# Minibinder contacts on a Bdellovibrionales HPt domain

A binder at this site has to cover leucine, valine and phenylalanine side chains on neighbouring helices while accommodating the polar groups, lysines and arginines around them. The target is an HPt domain-containing protein from unclassified Bdellovibrionales.

Target sequence: MNAPIGVDADILDGFRKESTQLLQELSKIVEKIESSHDSFPSGCLTDFSQKIDRIMGTAKTIATMSPEHVGLKRIGDLAAVCKAVGYKAAEKKATNLLPLFAAFWTDAIEVIQNLIDALDDADKTNQIFNSFSSVLQSRLQWLAKKVR

Starting minibinder, 94 residues: DTDRFLDLDDDAFTAIRAQDADRFSGLMNEGFPTMRRIIRASPISDEVRAESLRMVDEVQALNERAEKERDPFGGGLAALLLLILVFIDVIFDN

Predicted complex (target, then binder):
């Protein structure tokens, strides 16, 4: 349980429930994007960006009550990156990059869910983020092979 | 420069896992001028070039705030990922 300064347990429980539902929806959207072979899935990307924006906005709003809450900060930051990737993908209509974006989003969705589950445990939060940085490094190594 | 940038990014992820804020900062501080050289050398329009350079400036500012807070996990990782996004945009989508 977080310190009573700034965050009510009921508010966090509401955030967990809403965000878990949104992440389930986001996972399905990413699967549709990943299986899009024939045309650029603009509608799916818009839907993705709207739902991730709700997670981001709620996490950041709650964090104004407890700015030192590591888990909320990590969720907000990661959701913001997912949103930025989504906007860039939609703007460029870069069908050839969709597998890279989908892989990133799949990893990020799992991480955000794990961070939500660990909101009460800062040590677990740090473990989750360390594992994520290792996954991202592996993705960069794949990108490096494609460029070279 | 492309190979150097990718190597810097790989080392930056390692520095994040090691919680080595000083090493991460050094890698990022080399990464920004390296990315600018890539942008300036790329066969892209003047408009795309200016926008890309402006984006690098914004990411560098984000990273400088993260350096002040000594937070390579949060703000630092966000800056790294956004800088990689700029790289992808310039290299793969020009």
């Amino acid at each position: 349980m977080n310190a009573p300064i700034g965050v009510d347990a009921d508010i966090l429980d509401g955030f967990r429930k809403e965000s878990t539902q949104l992440l389930q929806e986001l996972s399905k959207i990413v699967e549709k994007i990943e299986s899009s072979h024939d045309s650029f899935p603009s509608g799916c990307l818009t839907d993705f960006s709207q739902k991730i924006d709700r997670i981001m906005g709620t996490a950041k709003t709650i964090a104004t009550m407890s700015p030192e809450h590591v888990g909320l900060k990590r969720i907000g930051d990661l959701a913001a990156v997912c949103k930025a990737v989504g906007y860039k993908a939609a703007e460029k209509k870069a069908t050839n990059l969709l597998p890279l974006f989908a892989a990133f989003w799949t990893d990020a969705i799992e991480v955000i869910q794990n961070l939500i589950d660990a909101l009460d445990d800062a040590d677990k939060t740090n473990q989750i983020f360390n594992s994520f940085s290792s996954v991202l490094q592996s993705r960069l190594q794949w990108l490096a092979k494609k460029v070279r | 420069d492309t190979d150097r940038f990718l190597d810097l990014d790989d080392d930056a992820f390692t520095a994040i896992r090691a919680q080595d804020a000083d090493r991460f900062s050094g890698l990022m501080n080399e990464g920004f001028p390296t990315m600018r050289r890539i942008i300036r050398a790329s066969p892209i329009s003047d408009e795309v070039r200016a926008e890309s350079l402006r984006m690098v400036d914004e990411v560098q500012a984000l990273n400088e705030r993260a350096e002040k807070e000594r937070d390579p996990f949060g703000g630092g990782l966000a800056a790294l990922l956004l800088l990689i996004l700029v790289f992808i945009d310039v290299i793969f989508d020009n």

All structures and binding outcomes here are computed, with no measurements behind them. The starting binder meets the target mainly through helices 1 and 4. Each design is compared with the parent sequence, the best one so far, and mutations always refer to the binder.

## Helix 1 and helix 4

The model suggests that D3F+L81V leaves affinity for the target far lower than before. In the parent sequence, Asp3 on helix 1 forms a salt bridge with target Arg148, and Leu81 on helix 4 rests against target Phe104 and Leu136. The variant has no reliable placement, but losing a charge and shortening a hydrophobic side chain could both contribute.

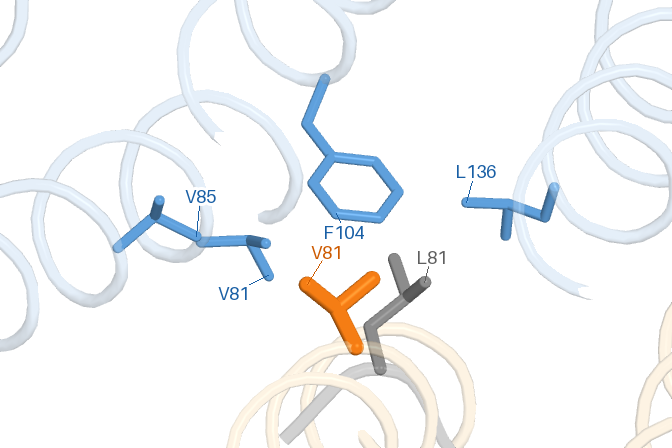
L81V near target Val81, Phe104 and Leu136, with the old side chain gray, the new one orange and target residues blue. The close-ups each come from a single predicted structure, whose polar contacts are dashed; only those that persist from model to model count as bonds in the text.

The modelled interface after R17I+F73W is much less stable. Arg17 on helix 1 normally lies against target Ser133 and Ser134 and hydrogen-bonds to Gln137, while Phe73 on helix 4 meets target Arg74 and Phe129. The new contacts are uncertain, though an isoleucine side chain cannot supply that hydrogen bond.

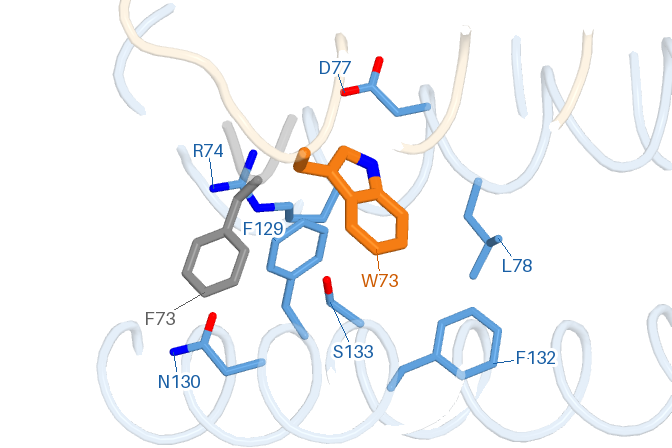
F73W beside target Arg74, Phe129 and Ser133.

Carrying L77E+D89K, the binder is predicted to interact far more weakly than the parent sequence. On helix 4, Leu77 originally touches target Phe129, and Asp89 pairs with target Lys92. No dependable complex emerges, perhaps because one mutation puts a charge against an aromatic ring and the other turns attraction into repulsion.

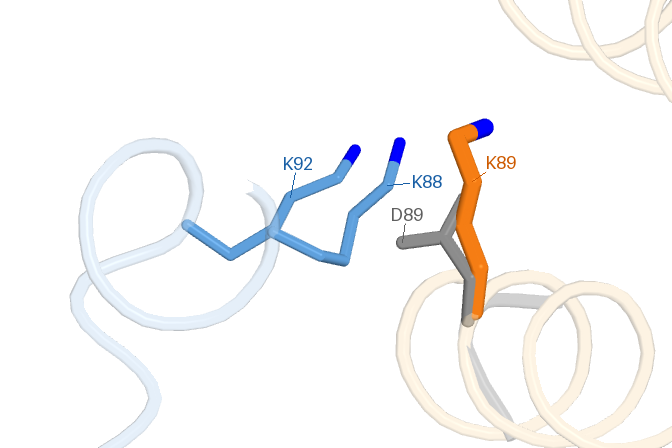
D89K laid onto the parent's pose, near target Lys88 and Lys92.

## Around target Gln137

According to the model, D7L+F13Y+R17F lowers affinity greatly. These helix 1 mutations remove Asp7's salt bridge to target Arg148 and Arg17's hydrogen bond to target Gln137. They also add a hydroxyl to Phe13, which covers target Leu136, Gln137 and Leu140. Where the new side chains settle is unclear.

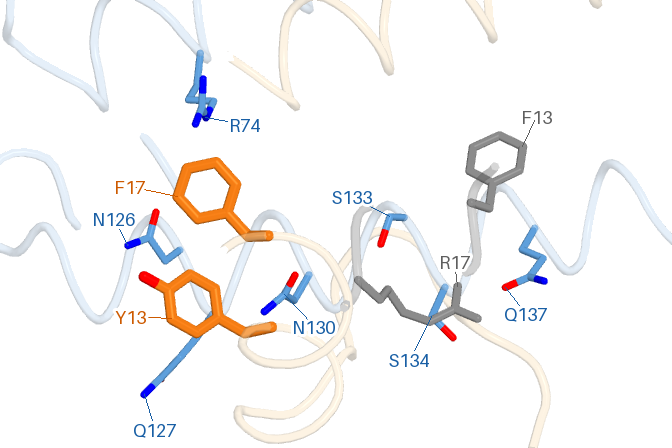
F13Y+R17F laid onto the parent's pose, near target Ser133, Ser134 and Gln137.

After R17E+E51K, the interface is expected to be far less stable. Glu51 on helix 3 has no lasting target contact in the parent sequence, so suspicion falls on the charge reversal at binder position 17. Without a trustworthy complex or a single mutant, that remains an inference.

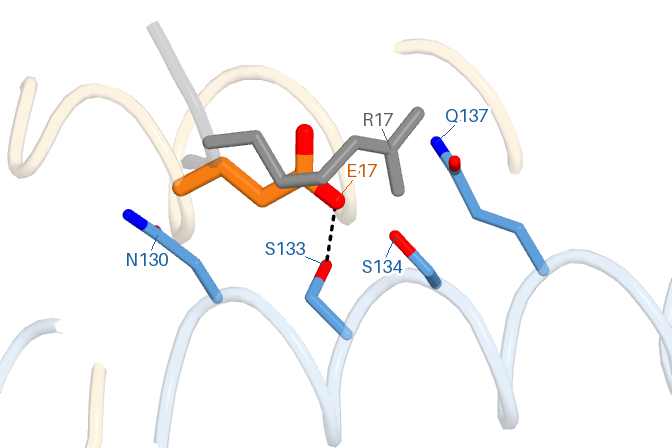
R17E facing target Asn130, Ser133, Ser134 and Gln137.

With R17N+D71F+D93E, the computed interaction is much weaker than that of the parent sequence. Asparagine is polar but probably too short to replace Arg17. The binder's loop residue Asp71 gives up the charge that pairs with target Lys73 and Arg74, whereas Asp93, near the binder's end, has no steady contact to lose. The variant cannot be placed with confidence.

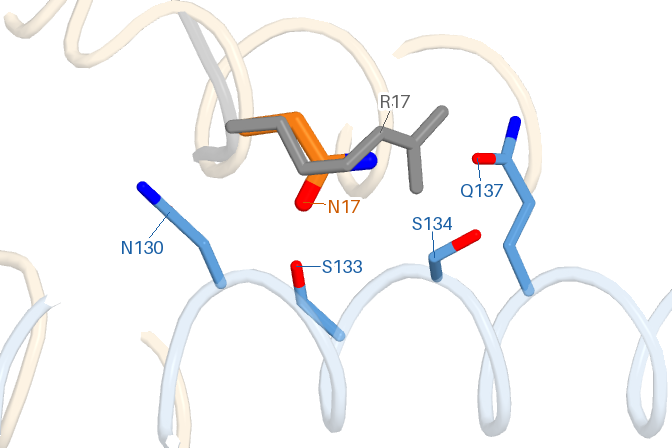
R17N laid onto the parent's pose, near target Ser133, Ser134 and Gln137.

The model puts affinity after D7E+R17D+D71T+F92A far below that of the parent sequence. Binder position 7 stays acidic, but Arg17's reach and Asp71's charge disappear, along with the helix 4 ring of Phe92 that covers target Leu143 and Val147. No clear binding geometry results, and the starting sequence remains the parent.

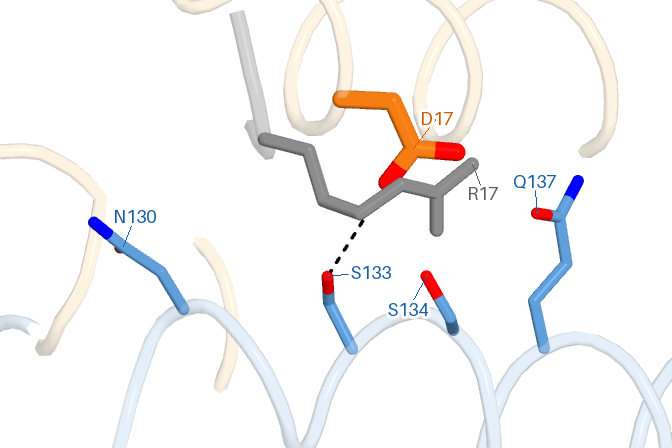
R17D opposite target Asn130, Ser133, Ser134 and Gln137.

## Around target Leu140 and Lys88

The predicted interface after D9M+V48H is more stable. On helix 1, Asp9 lies against target Leu140, which Met9 only grazes, so the benefit may come from removing a charge beside a hydrophobic group. Position 48 on helix 3 makes no steady contact either way. Binder Ile84 gains contact with target Leu140, while binder Asp89 loses its salt bridge. Both mutations are carried forward.

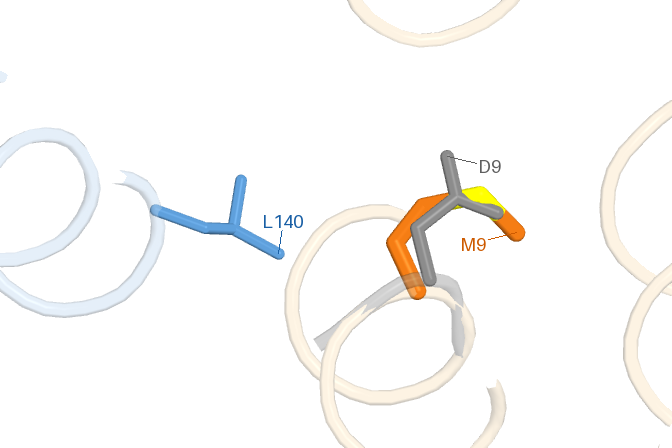
D9M next to target Leu140.

Carrying M9F+F13N, the binder is expected to interact far more weakly than the parent sequence. Asparagine removes the ring spanning target Ser133, Leu136, Gln137 and Leu140, while phenylalanine at binder position 9 adds rigid bulk nearby. The complex is too uncertain to show which matters more.

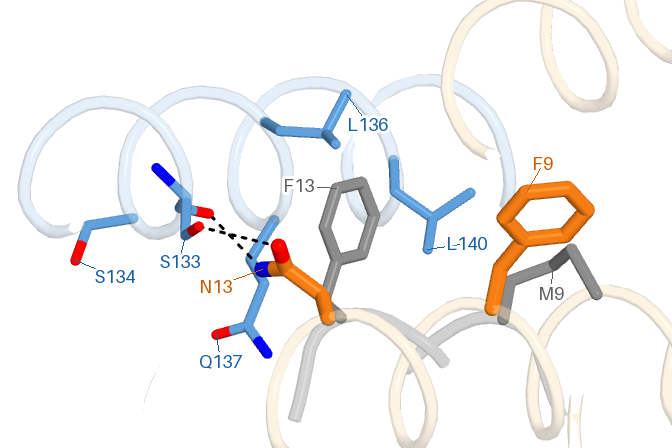
M9F+F13N near target Ser133, Leu136, Gln137 and Leu140.

The model suggests that F13S+D89W raises affinity. Ser13 gives up both target leucines but still touches target Gln137 and makes a backbone hydrogen bond to target Ser133. Trp89 replaces a now idle aspartate and lies against target Lys88, Lys92 and Leu97. Lysine's long hydrocarbon stem suits an aromatic ring, and this packing may outweigh the loss of Phe13. The design becomes the parent sequence.

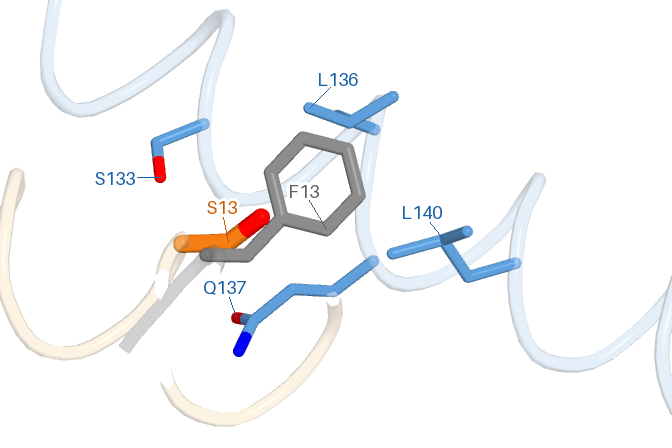
F13S beside target Ser133, Leu136, Gln137 and Leu140.

After M9L+S13F+M55W, the modelled interface is far more stable. Phe13 again covers target Leu136 and Leu140 and keeps the backbone hydrogen bond. Leu9 still touches target Leu140, and Trp55 on helix 3 meets target Lys88 as methionine does. The restored ring is a likely contributor, although its effect is not isolated. All three mutations are kept.

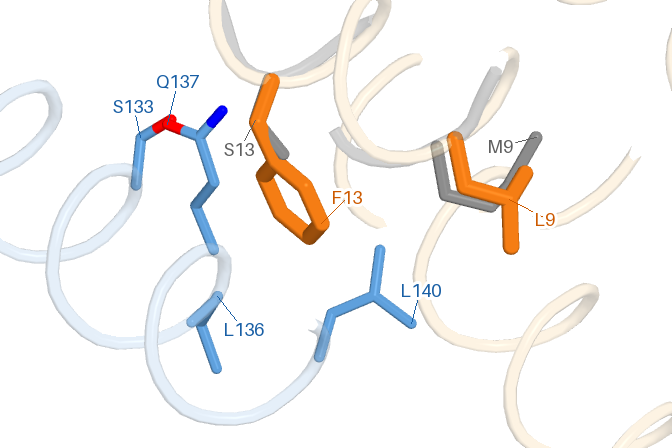
M9L+S13F beside target Ser133, Leu136, Gln137 and Leu140.

## Target Ala144 and the Phe129 patch

With L6Q+F73V, the predicted interaction is far weaker than that of the parent sequence. On helix 1, Gln6 keeps leucine's contact with target Ala144 and adds a hydrogen bond to target Arg148. Val73 sits against target Arg74 and Phe129, which Phe73 only brushes in the parent sequence. These contacts do not explain the drop, though elsewhere binder Phe13 loses its backbone hydrogen bond and binder Ile16 leaves target Phe129.

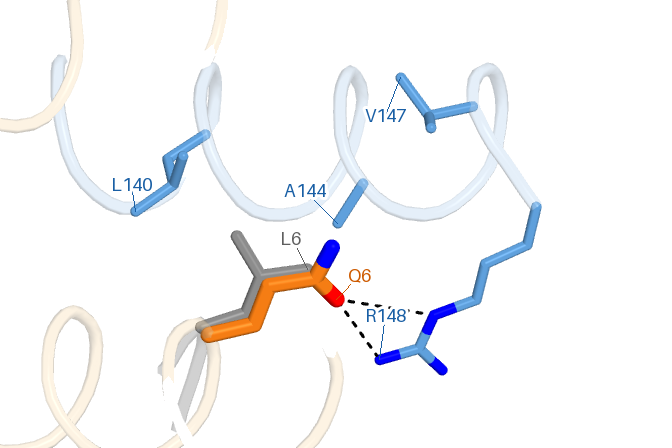
L6Q near target Leu140, Ala144, Val147 and Arg148.

The model indicates that D3Q+R17L+W55Y+W89Q leaves affinity much lower. The mutations remove the charge paired with target Arg148 and the side chain bonded to target Gln137, and replace both tryptophans on target Lys88. With no reliable complex, the loss cannot be assigned to any one of them.

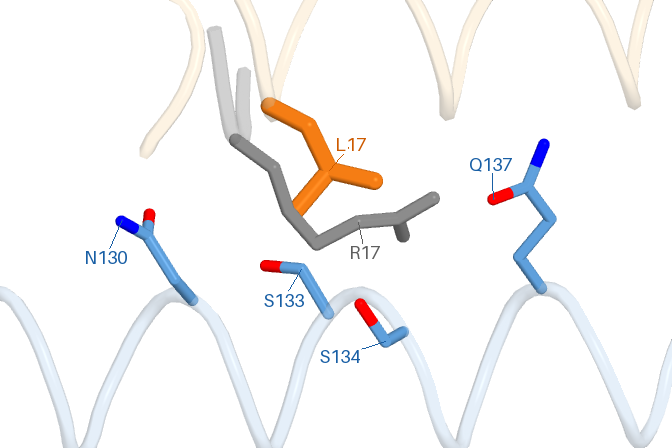
R17L facing target Asn130, Ser133, Ser134 and Gln137.

The computed interface after L9M+F73W is less stable. Trp73 spreads over target Arg74, Phe129, Asn130 and Ser133, but Met9 has only a marginal hold on target Leu140. Binder Phe13 loses its backbone hydrogen bond, and binder Ile16 and Arg17 lose contact with target Phe129 and Ser134, respectively. The mutations may unsettle helix 1 despite the larger ring's added contacts.

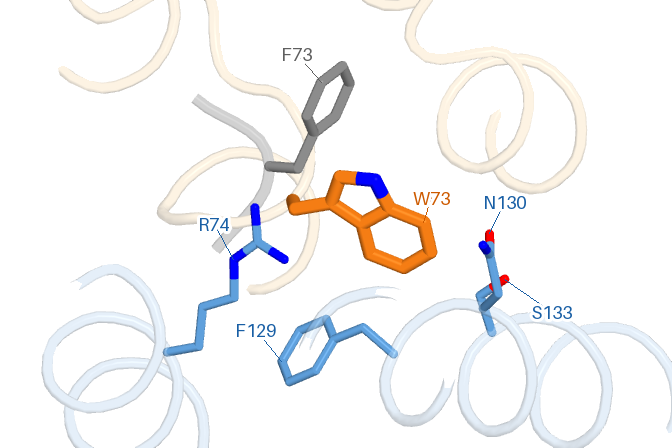
F73W among target Arg74, Phe129, Asn130 and Ser133.

Carrying W55E+R70P+F73W+L77M, the binder is predicted to interact more strongly than the parent sequence. Glu55 trades packing on target Lys88 for a salt bridge, and Pro70 in the loop drops arginine's faint contact with target Pro67. Trp73 here touches only target Phe129. Met77 keeps target Phe129 and Leu136 and exchanges Phe132 for Ser133, to which binder Arg17 gains a hydrogen bond. Charge pairing may help, as may a flexible methionine beside the tryptophan. All four mutations pass into the parent sequence.

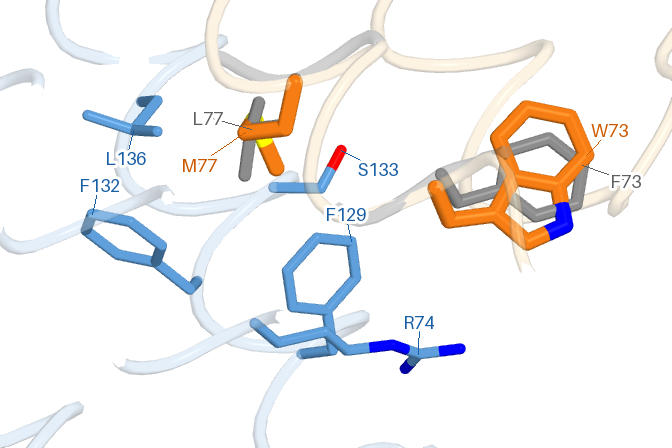
F73W+L77M near target Arg74, Phe129, Phe132, Ser133 and Leu136.

The model suggests that L6V+M77W lowers affinity. Val6 still touches target Ala144, and Trp77 adds target Leu78 and Phe132 and a hydrogen bond to Ser133. However, binder Phe13 and Arg17 lose their own bonds to that serine, and binder Leu9 leaves target Leu140. The bulky ring may be competing with helix 1.

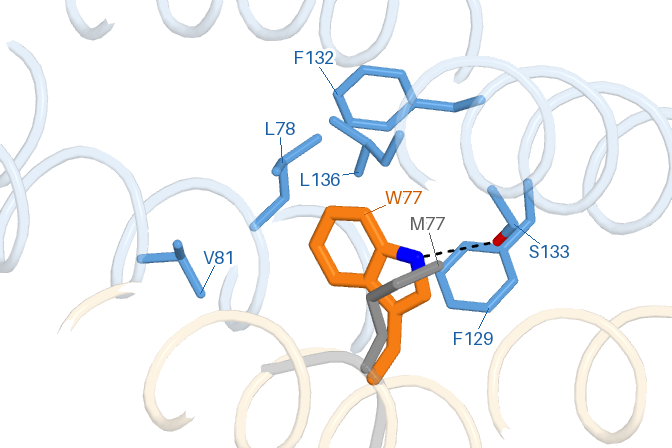
M77W among target Leu78, Phe129, Phe132, Ser133 and Leu136.

After L6V+E51K+M77L+W89D, the modelled interface is about as stable as before. Val6 keeps target Ala144, and Leu77 touches target Phe132 in place of Ser133. Lys51 gives up glutamate's salt bridges to target Lys88 and Lys92 and pairs with target Glu91, though it stays near Lys88's like charge. Asp89 bridges both lysines at the expense of most of tryptophan's packing. Gains and losses may cancel, and the parent sequence is retained.

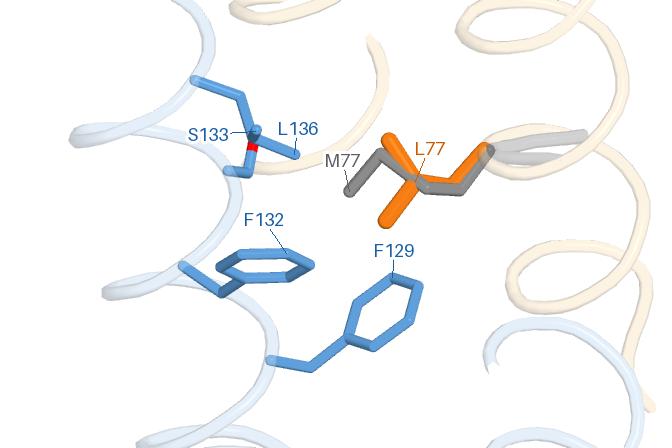
M77L beside target Phe129, Phe132, Ser133 and Leu136.

## The whole interface

The best design carries D9L+V48H+M55E+R70P+F73W+L77M+D89W relative to the start. It is predicted to bind far better, with a confidently modelled interface.

Its sequence: DTDRFLDLLDDAFTAIRAQDADRFSGLMNEGFPTMRRIIRASPISDEHRAESLREVDEVQALNERAEKEPDPWGGGMAALLLLILVFIWVIFDN

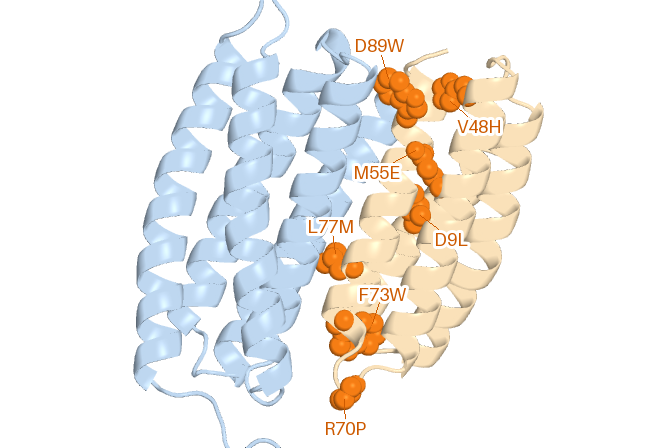
The final complex, with the target pale blue, the binder pale orange and side chains that differ from the start as orange spheres.

On helix 1, the predictions favor hydrophobic Leu9 and Phe13 over the target's Leu136 and Leu140 patch, with binder Asp10, Thr14 and Arg17 hydrogen-bonding to target Gln137. Every design that replaces Arg17 fares far worse, although each has other mutations too, so this long hydrogen-bond donor appears worth keeping.

On helix 4, they favor a hydrophobic face: Trp73 and Met77 on target Phe129, Leu81 on target Phe104, Leu85 on target Val85, and Ile88 and Phe92 on target Leu97 and Leu143. The target's basic residues suit acidic partners, with binder Glu51 and Glu55 at target Lys88 and binder Asp71 at target Arg74. Binder position 89 can meet the lysines with tryptophan or, alongside other mutations, aspartate.

The predictions argue against charge or excess bulk at binder position 77, lysine at 89, and new contacts gained at the expense of helix 1's hold around target Ser133. These preferences come from combined mutations and may depend on neighbouring residues, as Trp73 appears in both better and worse designs.